The starting design is an 84-residue minibinder directed at 2-iminobutanoate/2-iminopropanoate deaminase.

Target sequence: MTKIESIFTQNAPEPLGHYSHAVRADGLIHVSGQLPIKAGDQNIASSLPFEEQAHLVLRNLLSILDAAGAGSRDVVKVTAYIVGVGQWGIFNAAFAEAFGDVRPARSVVPVPELHHGFLIELDAVALDPHAPSGSKEKPERTE

Starting binder: QEVRDSPEFRRAVRAARRYLREGSEASLRRFRRALRRYFPGGGVFVDFAENAVARYREELLAMSDEEAREFIRERLGYVFRRPQ

Computed backbone of the complex, before any changes:
């Protein structure tokens, strides 16, 4: 029987609508679209340069994964939406900083605009390293 | 300004500049240790910060310690922001 658990953390910005930071189900963690907002602060950072917005969304992603007991090594897929295809190189560099030698599946999609004038949003799917037997990424740590 | 000029931050920046200068395994281990003290319990944040700092090697090596701390606070502030 599939159980869906919501994940919330104070280390990522409060959701701006009717959604969770992430949900876990069937051995996967589904991370909602992250905007470049500061955790614990309602400041909208849409005027920041693209690189800083990219750092912020990647930091928000890592915070949510950490709250779920996961890390960058557990990420299967990232989808990033960027305003301005010319920003691809800056995004790629920031992405490599966050993931190091880990190379998840990835789509980077140029879009005309994002909510509140943000330049980047991203979401992710990760393996749940604490899922019952049958997890593919990490062995479950038991007694 | 979310990144404070804490003793942990100052140590991490000094260790970063030493690592960037020397490139040795010993200097990297010392840098990662300083980052782990700055980010208690947050290994993924340590990796993110290390990689971001390495990308700015030339800039950070051309600065004083104080200038490097300001650069990191301004340019990499969201990378170095500590979890609550």
């Amino acid at each position: 029987m599939t159980k869906i658990e919501s994940i919330f953390t104070q280390n990522a910005p409060e959701p701006l609508g009717h959604y969770s930071h992430a949900v876990r189900a069937d051995g996967l963690i589904h991370v909602s679209g992250q905007l470049p907002i500061k955790a614990g602060d309602q400041n909208i950072a849409s005027s920041l340069p693209f690189e800083e917005q990219a750092h912020l969304v990647l930091r928000n992603l890592l915070s949510i994964l950490d709250a779920a007991g996961a890390g960058s090594r557990d990420v299967v897929k990232v989808t990033a939406y960027i305003v301005g295809v010319g920003q691809w190189g800056i995004f790629n560099a920031a992405f490599a900083e966050a993931f190091g030698d880990v190379r998840p599946a990835r789509s980077v999609v140029p879009v005309p605009e994002l909510h509140h004038g943000f330049l980047i949003e991203l979401d992710a799917v990760a393996l749940d390293p604490h899922a019952p037997s049958g997890s593919k990424e990490k062995p479950e740590r038991t007694e | 300004q979310e990144v404070r000029d804490s003793p942990e931050f100052r140590r991490a920046v000094r260790a970063a500049r030493r690592y960037l200068r020397e490139g040795s395994e010993a200097s990297l281990r010392r840098f990662r240790r300083a980052l782990r003290r700055y980010f208690p319990g947050g290994g993924v944040f340590v990796d993110f910060a290390e990689n971001a700092v390495a990308r700015y090697r030339e800039e950070l090596l051309a600065m004083s310690d104080e200038e490097a701390r300001e650069f990191i606070r301004e340019r990499l502030g969201y990378v170095f922001r500590r979890p609550q």

The binder's third helix lays Val44, Phe45 and Phe48 against a mostly helical surface around the target's Leu62, while its Asn51, Ala52, Arg55 and Tyr56 gather near the target's Glu51 and Glu97. The fourth helix contributes Arg75, Tyr78 and Val79, and the tail reaches the target's Lys38, Arg59 and Asn11. All structures and binding outcomes here are computed estimates, and none has been measured. Each mutant is made from the best design so far and compared with it.

Would you expect changing arginine 75 to isoleucine to help this binder engage the target? No, predicted engagement falls sharply, and the edit is dropped. The binder's Arg75 forms a salt bridge with the target's Glu51, whereas the mutant has no reliable placement. Isoleucine is short, branched and uncharged, so losing that pairing is a plausible cause.

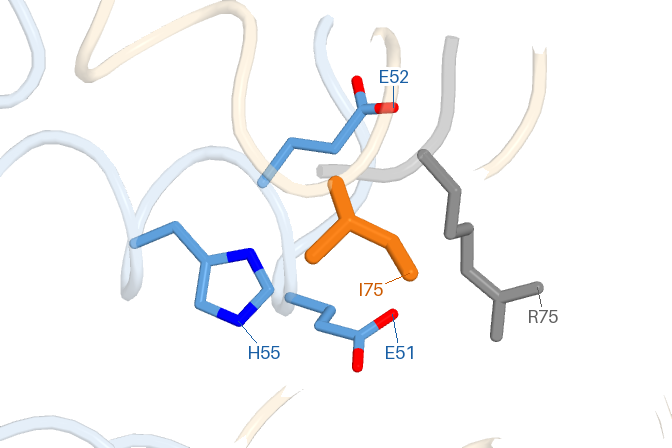
Arginine 75 to isoleucine, overlaid on the earlier pose near Glu51, Glu52 and His55, with the old side chain gray, the new one orange and target residues blue. In every panel, a dashed line is a polar contact in that particular model; the discussion ignores those that don't recur across predictions.

Should changing phenylalanine 48 to methionine be avoided? Yes, predicted binding drops steeply, so Phe48 stays. Its ring nestles among the target's His55, Leu58, Arg59, Leu62, Glu97 and Ala98, and with methionine the binding arrangement becomes uncertain. Both residues are hydrophobic, which suggests that the site also needs the shape of a broad, rigid ring.

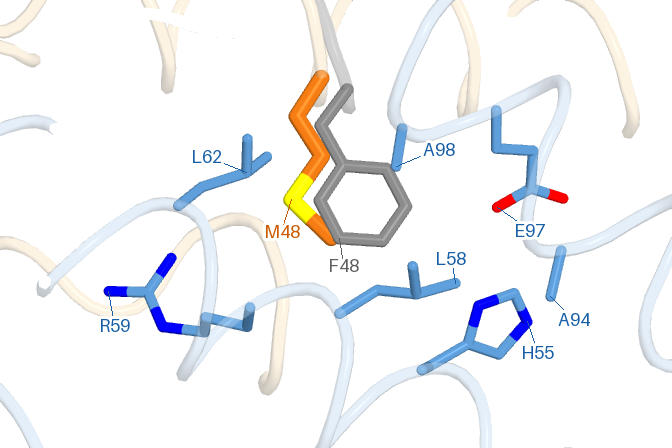
Phenylalanine 48 to methionine, among the target's His55, Leu58, Arg59, Leu62 and Glu97.

Would changing valine 44 to glutamine compromise the binder's hold? Unlikely; the hold is predicted to tighten, and this mutant becomes the best design so far. Val44 rests against the target's Leu62 and Gly71. Gln44 still touches Leu62 and also hydrogen-bonds to the backbone of Leu62 and Ser72. Its longer arm and amide tip probably satisfy backbone groups that valine can only cover.

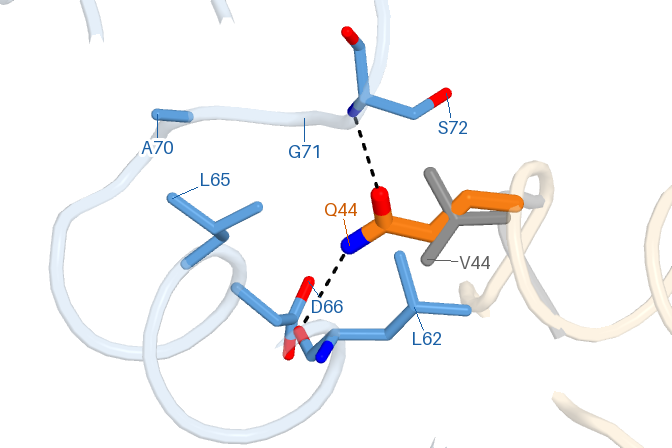
Valine 44 to glutamine, beside the target's Leu62, Gly71 and Ser72.

Would you expect phenylalanine 45 to serine to help? No, it is predicted to hinder engagement severely and is set aside. The binder's Phe45 covers the target's Arg59, Leu62 and Ser63, while the mutant cannot be positioned with confidence. A small, polar serine presumably leaves much of that surface bare.

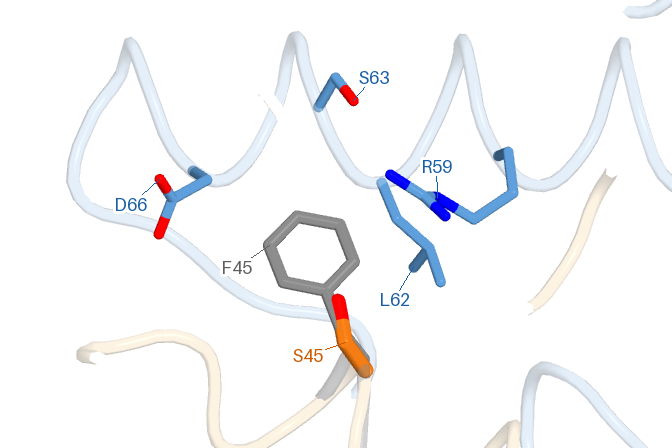
Phenylalanine 45 to serine, overlaid on the earlier pose near the target's Arg59, Leu62, Ser63 and Asp66.

Should the combination of phenylalanine 45 to methionine, phenylalanine 48 to glutamate and arginine 81 to proline be avoided? Yes, modelled binding is far weaker, and none is kept. No trustworthy complex emerges. Both rings over the target's Leu62 are gone, and Glu48 would bring negative charge near the target's Glu97. Proline also constrains the tail where the binder's Arg81 makes a backbone hydrogen bond to the target's Arg59. Any of these could contribute.

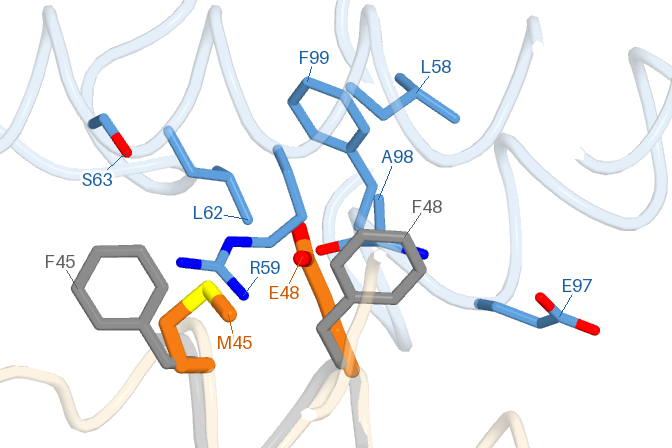
Phenylalanine 48 to glutamate and phenylalanine 45 to methionine, overlaid on the earlier pose near the target's Leu58, Arg59, Leu62 and Glu97.

Would asparagine 51 to histidine, leucine 76 to lysine and arginine 81 to glycine together compromise the hold? Yes, the predicted hold is far poorer, and the mutant is discarded. Beforehand, the binder's Asn51 hydrogen-bonds to the backbone of the target's Glu97, Leu76 grazes the target's His55, and Arg81 bonds through its backbone to the target's Arg59. Afterward, the placement is unresolved. Histidine may fit poorly, lysine may disturb the fourth helix, or glycine may loosen the tail, but these effects cannot be separated.

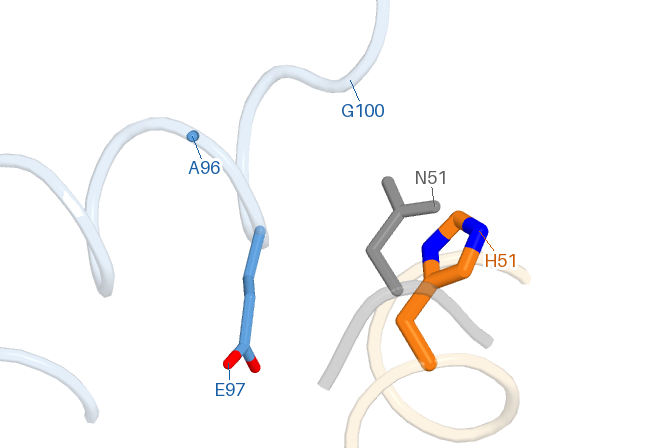
Asparagine 51 to histidine, beside the target's Ala96, Glu97 and Gly100.

Would you expect alanine 52 to glutamate, arginine 55 to threonine and arginine 75 to histidine to help? No, computed engagement is much weaker, and all are dropped. The binder's Ala52 sits against the target's Glu97, Arg55 forms salt bridges with the target's Glu51 and Glu97, and Arg75 at this stage only brushes its Glu51 and His55. The mutant finds no dependable position. Removing positive charge and adding negative charge beside an acidic patch is a likely explanation, though no edit is isolated.

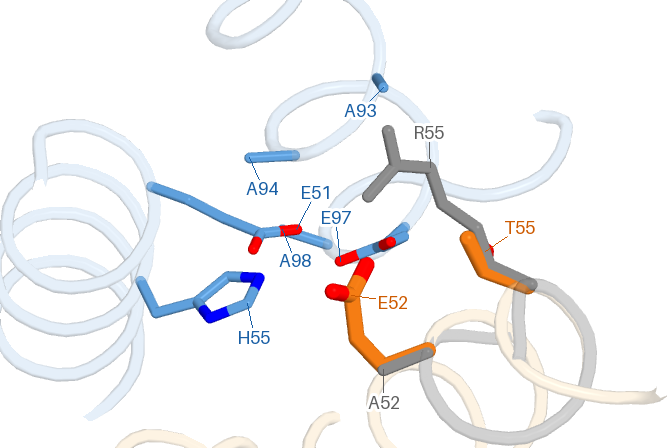
Arginine 55 to threonine and alanine 52 to glutamate, overlaid on the earlier pose near the target's Glu51, Ala93 and Glu97.

Should phenylalanine 48 to proline be avoided? Yes, predicted binding falls a long way, and Phe48 is retained. The ring's contacts, spanning the target's His55 to Ala98, give way to an uncertain arrangement. Like methionine and glutamate, proline lacks the aromatic face that seems to suit this site, and it may also kink the third helix.

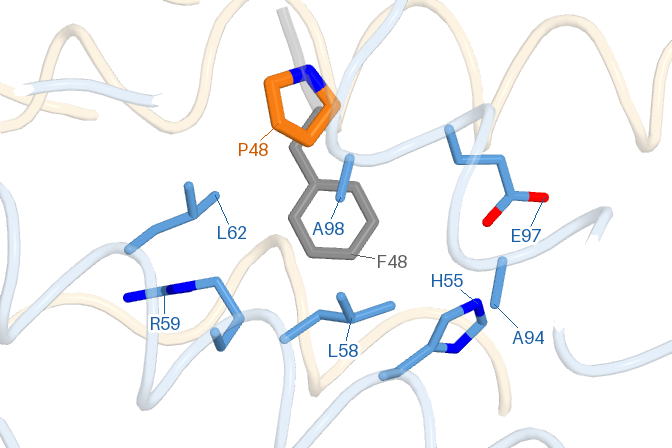
Phenylalanine 48 to proline, overlaid on the earlier pose among the target's His55, Leu58, Leu62 and Glu97.

Would glutamate 70 to alanine compromise the hold? Unlikely; the modelled hold stays about the same, and the edit is not adopted. Neither side chain makes lasting contact with the target from this spot on the fourth helix, which probably explains the indifference.

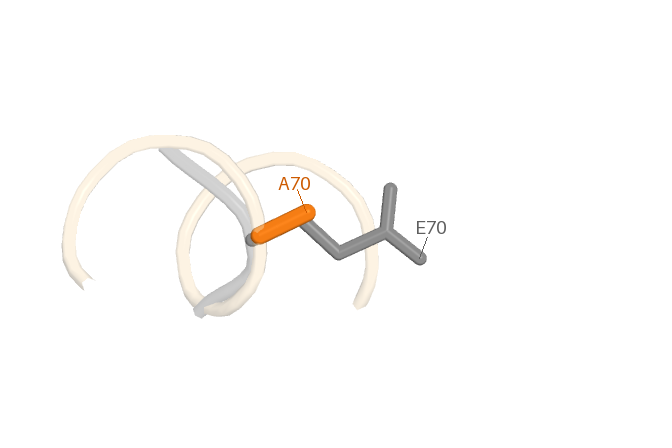
Glutamate 70 to alanine, with no target residue close enough to be drawn.

Would you expect tyrosine 56 to arginine to help? Yes, predicted engagement improves, making this the best design so far. The binder's Tyr56 hydrogen-bonds to the target's Glu51, whereas Arg56 forms salt bridges with both Glu51 and Glu97. A long, positively charged side chain appears to match this acidic patch better than a neutral hydroxyl does.

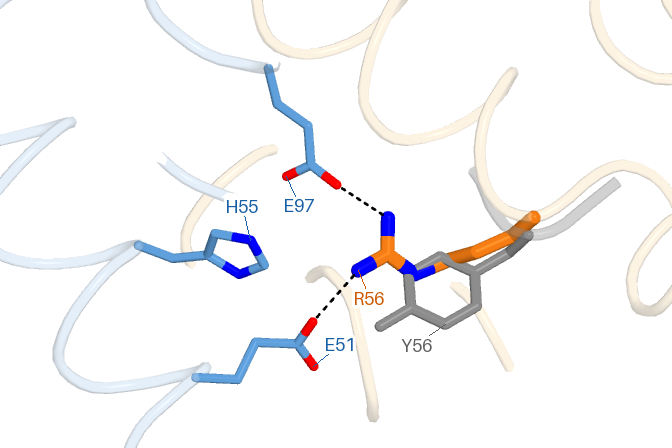
Tyrosine 56 to arginine, near the target's Glu51, His55 and Glu97.

Should serine 6 to threonine, arginine 81 to alanine and glutamine 84 to arginine be avoided as a set? No, they boost predicted binding, and all are carried forward. Binder position 6 has no persistent target contact either way. Ala81 gives up arginine's contact with the target's Lys38 but keeps the backbone hydrogen bond to Arg59, and Arg84 preserves glutamine's backbone bond to the target's Asn11. Moving positive charge away from Lys38 might help, but the contacts do not clearly explain the gain or assign it to one edit.

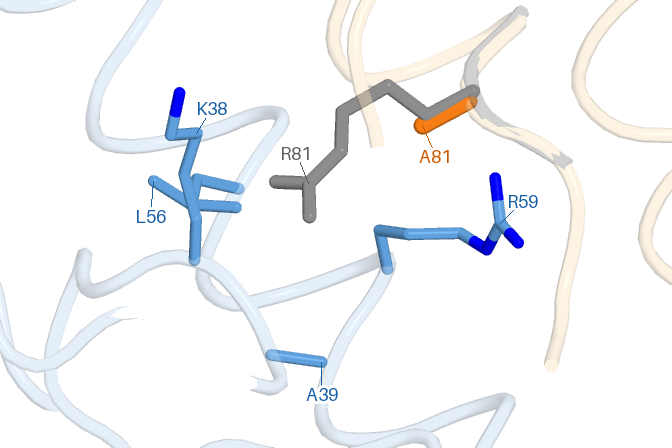
Arginine 81 to alanine, near the target's Lys38, Ala39, Leu56 and Arg59.

Would glutamate 25 to proline, aspartate 65 to glutamate and tyrosine 78 to alanine compromise the hold? Yes, the predicted hold weakens, so they are left behind. Binder positions 25 and 65 lie off the interface. Tyr78 spreads across the target's Lys38, Leu48, Glu52, His55 and Leu56, with a backbone hydrogen bond to Arg59, while Ala78 touches only His55 and Leu56. That shrinking footprint is the natural suspect, though this mutant alone cannot establish it.

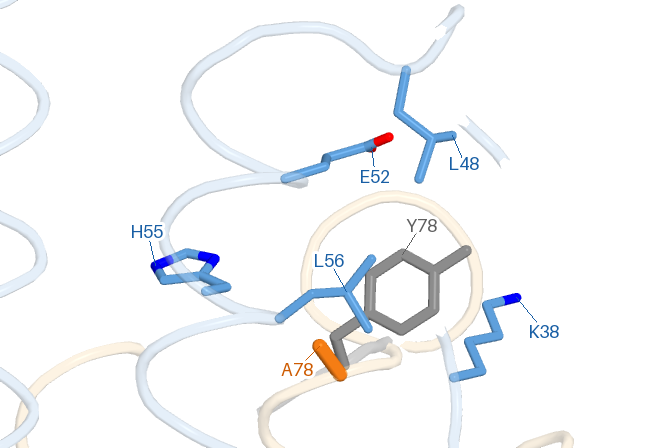
Tyrosine 78 to alanine, beside the target's Lys38, Leu48, Glu52, His55 and Leu56.

Would you expect methionine 63 to leucine to help? No, computed engagement seems unaffected, and Met63 stays. This loop position makes no consistent target contact with either hydrophobic residue. Elsewhere, the binder's Glu2 gains a salt bridge with the target's Lys38, without evident benefit.

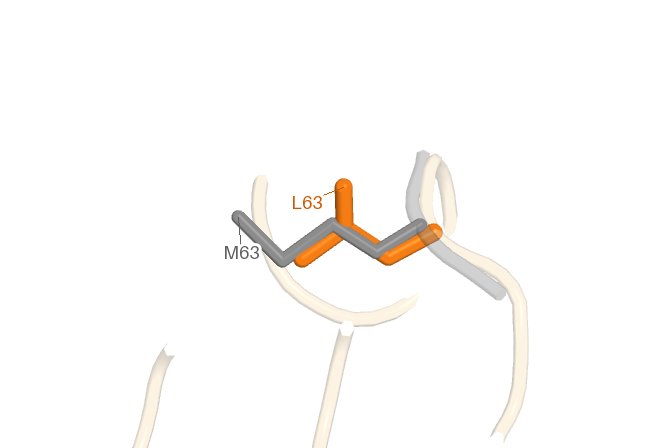
Methionine 63 to leucine, with no target residue within drawing range.

Should glutamate 25 to proline, glutamate 66 to alanine and tyrosine 78 to alanine be avoided together? Yes, predicted binding drops, and the set is not kept. Binder positions 25 and 66 stay clear of the target. Ala78 retains the backbone bond to the target's Arg59 this time, yet again loses Lys38, Leu48 and Glu52. Apparently that bond does not make up for the missing ring, although Pro25 is also common to both mutants.

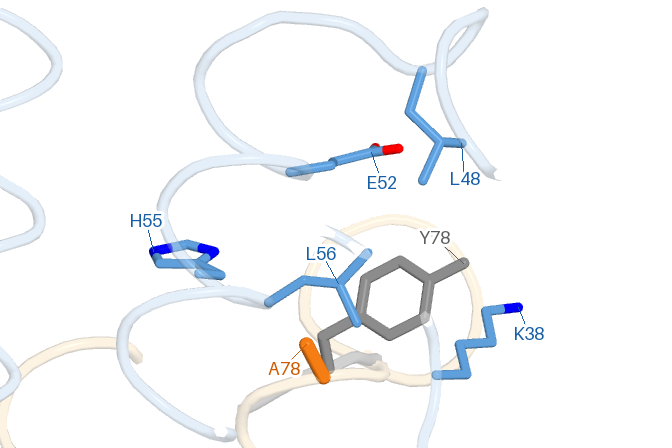
Tyrosine 78 to alanine, with the target's Lys38, Leu48, Glu52, His55 and Leu56 around it.

Would glutamine 44 to asparagine, phenylalanine 45 to glycine and tyrosine 78 to serine compromise the hold? Yes, the modelled hold loosens, and the best design so far stands. Asn44 keeps a hydrogen bond to the target's Leu62 backbone and trades Ser72 for Ala70 and Asp66. Gly45 merely skims Asp66, giving up Arg59, Leu62 and Ser63. Ser78 hydrogen-bonds to the target's Glu52 but loses Lys38, Leu48 and Arg59, and the binder's Arg84 releases Asn11. The new polar contacts seemingly cannot replace the aromatic surface. Why this mutant keeps a defined position when serine 45 alone does not is unclear.

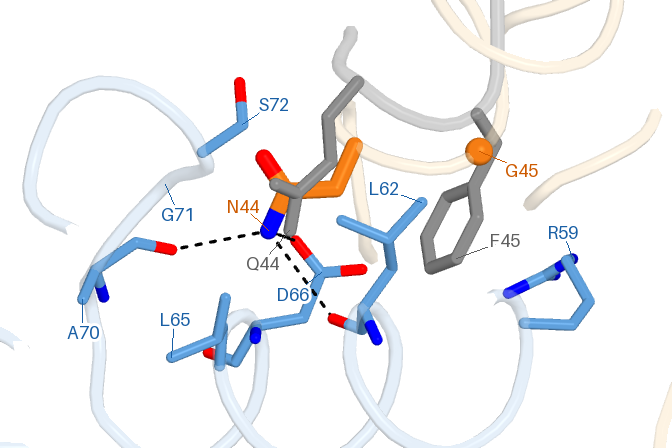
Glutamine 44 to asparagine and phenylalanine 45 to glycine, near the target's Arg59, Leu62, Asp66, Ala70 and Ser72.

Would you expect tyrosine 38 to histidine to help? No, predicted engagement is about unchanged, and the edit is passed over. This position on the binder's second helix has no stable target contact before or after. The binder's Glu2 comes to touch the target's Lys38, again to little effect.

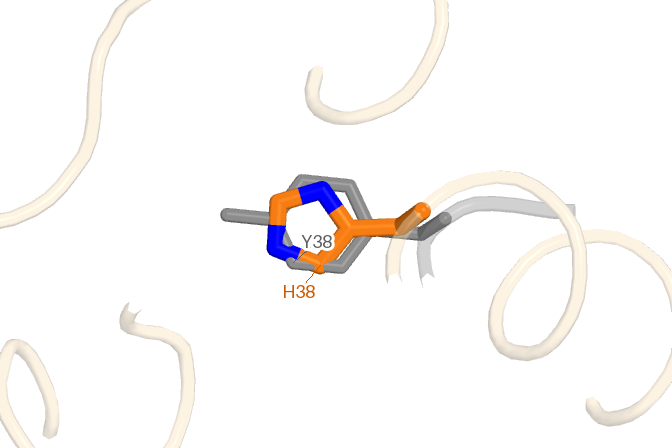
Tyrosine 38 to histidine, with no target residue near enough to appear.

Should tyrosine 78 to alanine on its own be avoided? Yes, predicted binding drops heavily, so Tyr78 stays. Ala78 keeps the target's His55 and Leu56 but loses Lys38, Leu48, Glu52 and the backbone bond to Arg59. The binder's Arg56 also loses its salt bridge with Glu97, suggesting that the ring steadies the wider interface. This isolates the edit's cost, though the contacts do not settle why the combinations containing it fare less badly.

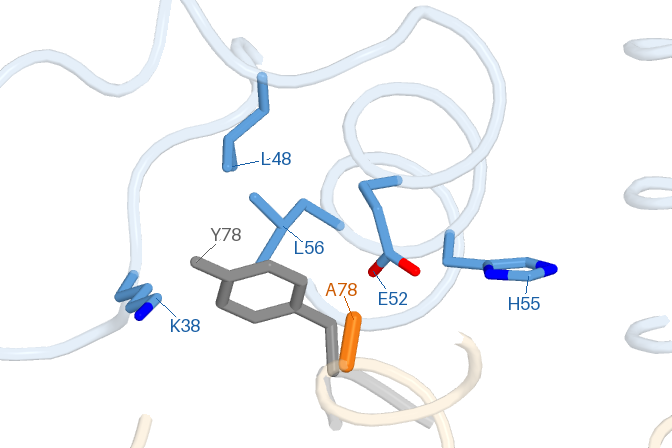
The single edit tyrosine 78 to alanine, facing the target's Lys38, Leu48, Glu52, His55 and Leu56.

The best design overall combines serine 6 to threonine, valine 44 to glutamine, tyrosine 56 to arginine, arginine 81 to alanine and glutamine 84 to arginine. Its interface is modelled with confidence, and its predicted binding is far better than the starting design's.

Final binder: QEVRDTPEFRRAVRAARRYLREGSEASLRRFRRALRRYFPGGGQFVDFAENAVARRREELLAMSDEEAREFIRERLGYVFARPR

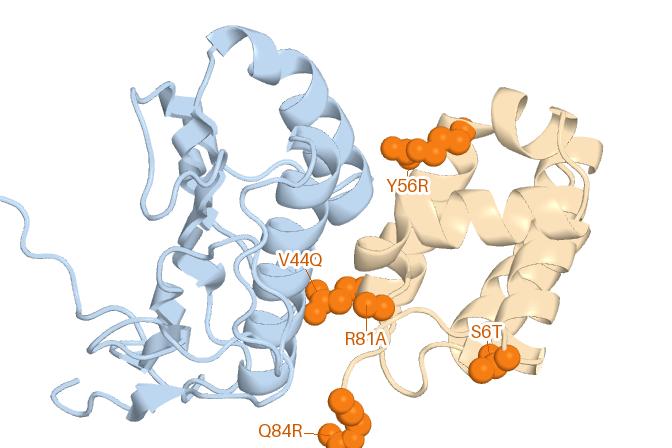
The whole final complex, with the target pale blue, the binder pale orange and side chains that differ from the start as orange spheres.

The predictions favor aromatic side chains at the core of this interface: Phe48 between the target's Leu58, Leu62 and Ala98, Phe45 over its Arg59 and Leu62, and Tyr78 across its Leu48, His55 and Leu56. They favor glutamine at binder position 44 to reach the target's backbone, and arginine at 56 and 75 to meet the acidic patch of Glu51 and Glu97. The binder's Asn51, Ala52 and Arg55 also appear worth keeping, though they are edited only in combinations. The tail bonds through its backbone, and a small residue serves at 81. The predictions argue against replacing the rings with smaller or more flexible side chains, putting proline in the contact helix, or making the binder more negative opposite the target's glutamates, while single edits away from the interface offer little.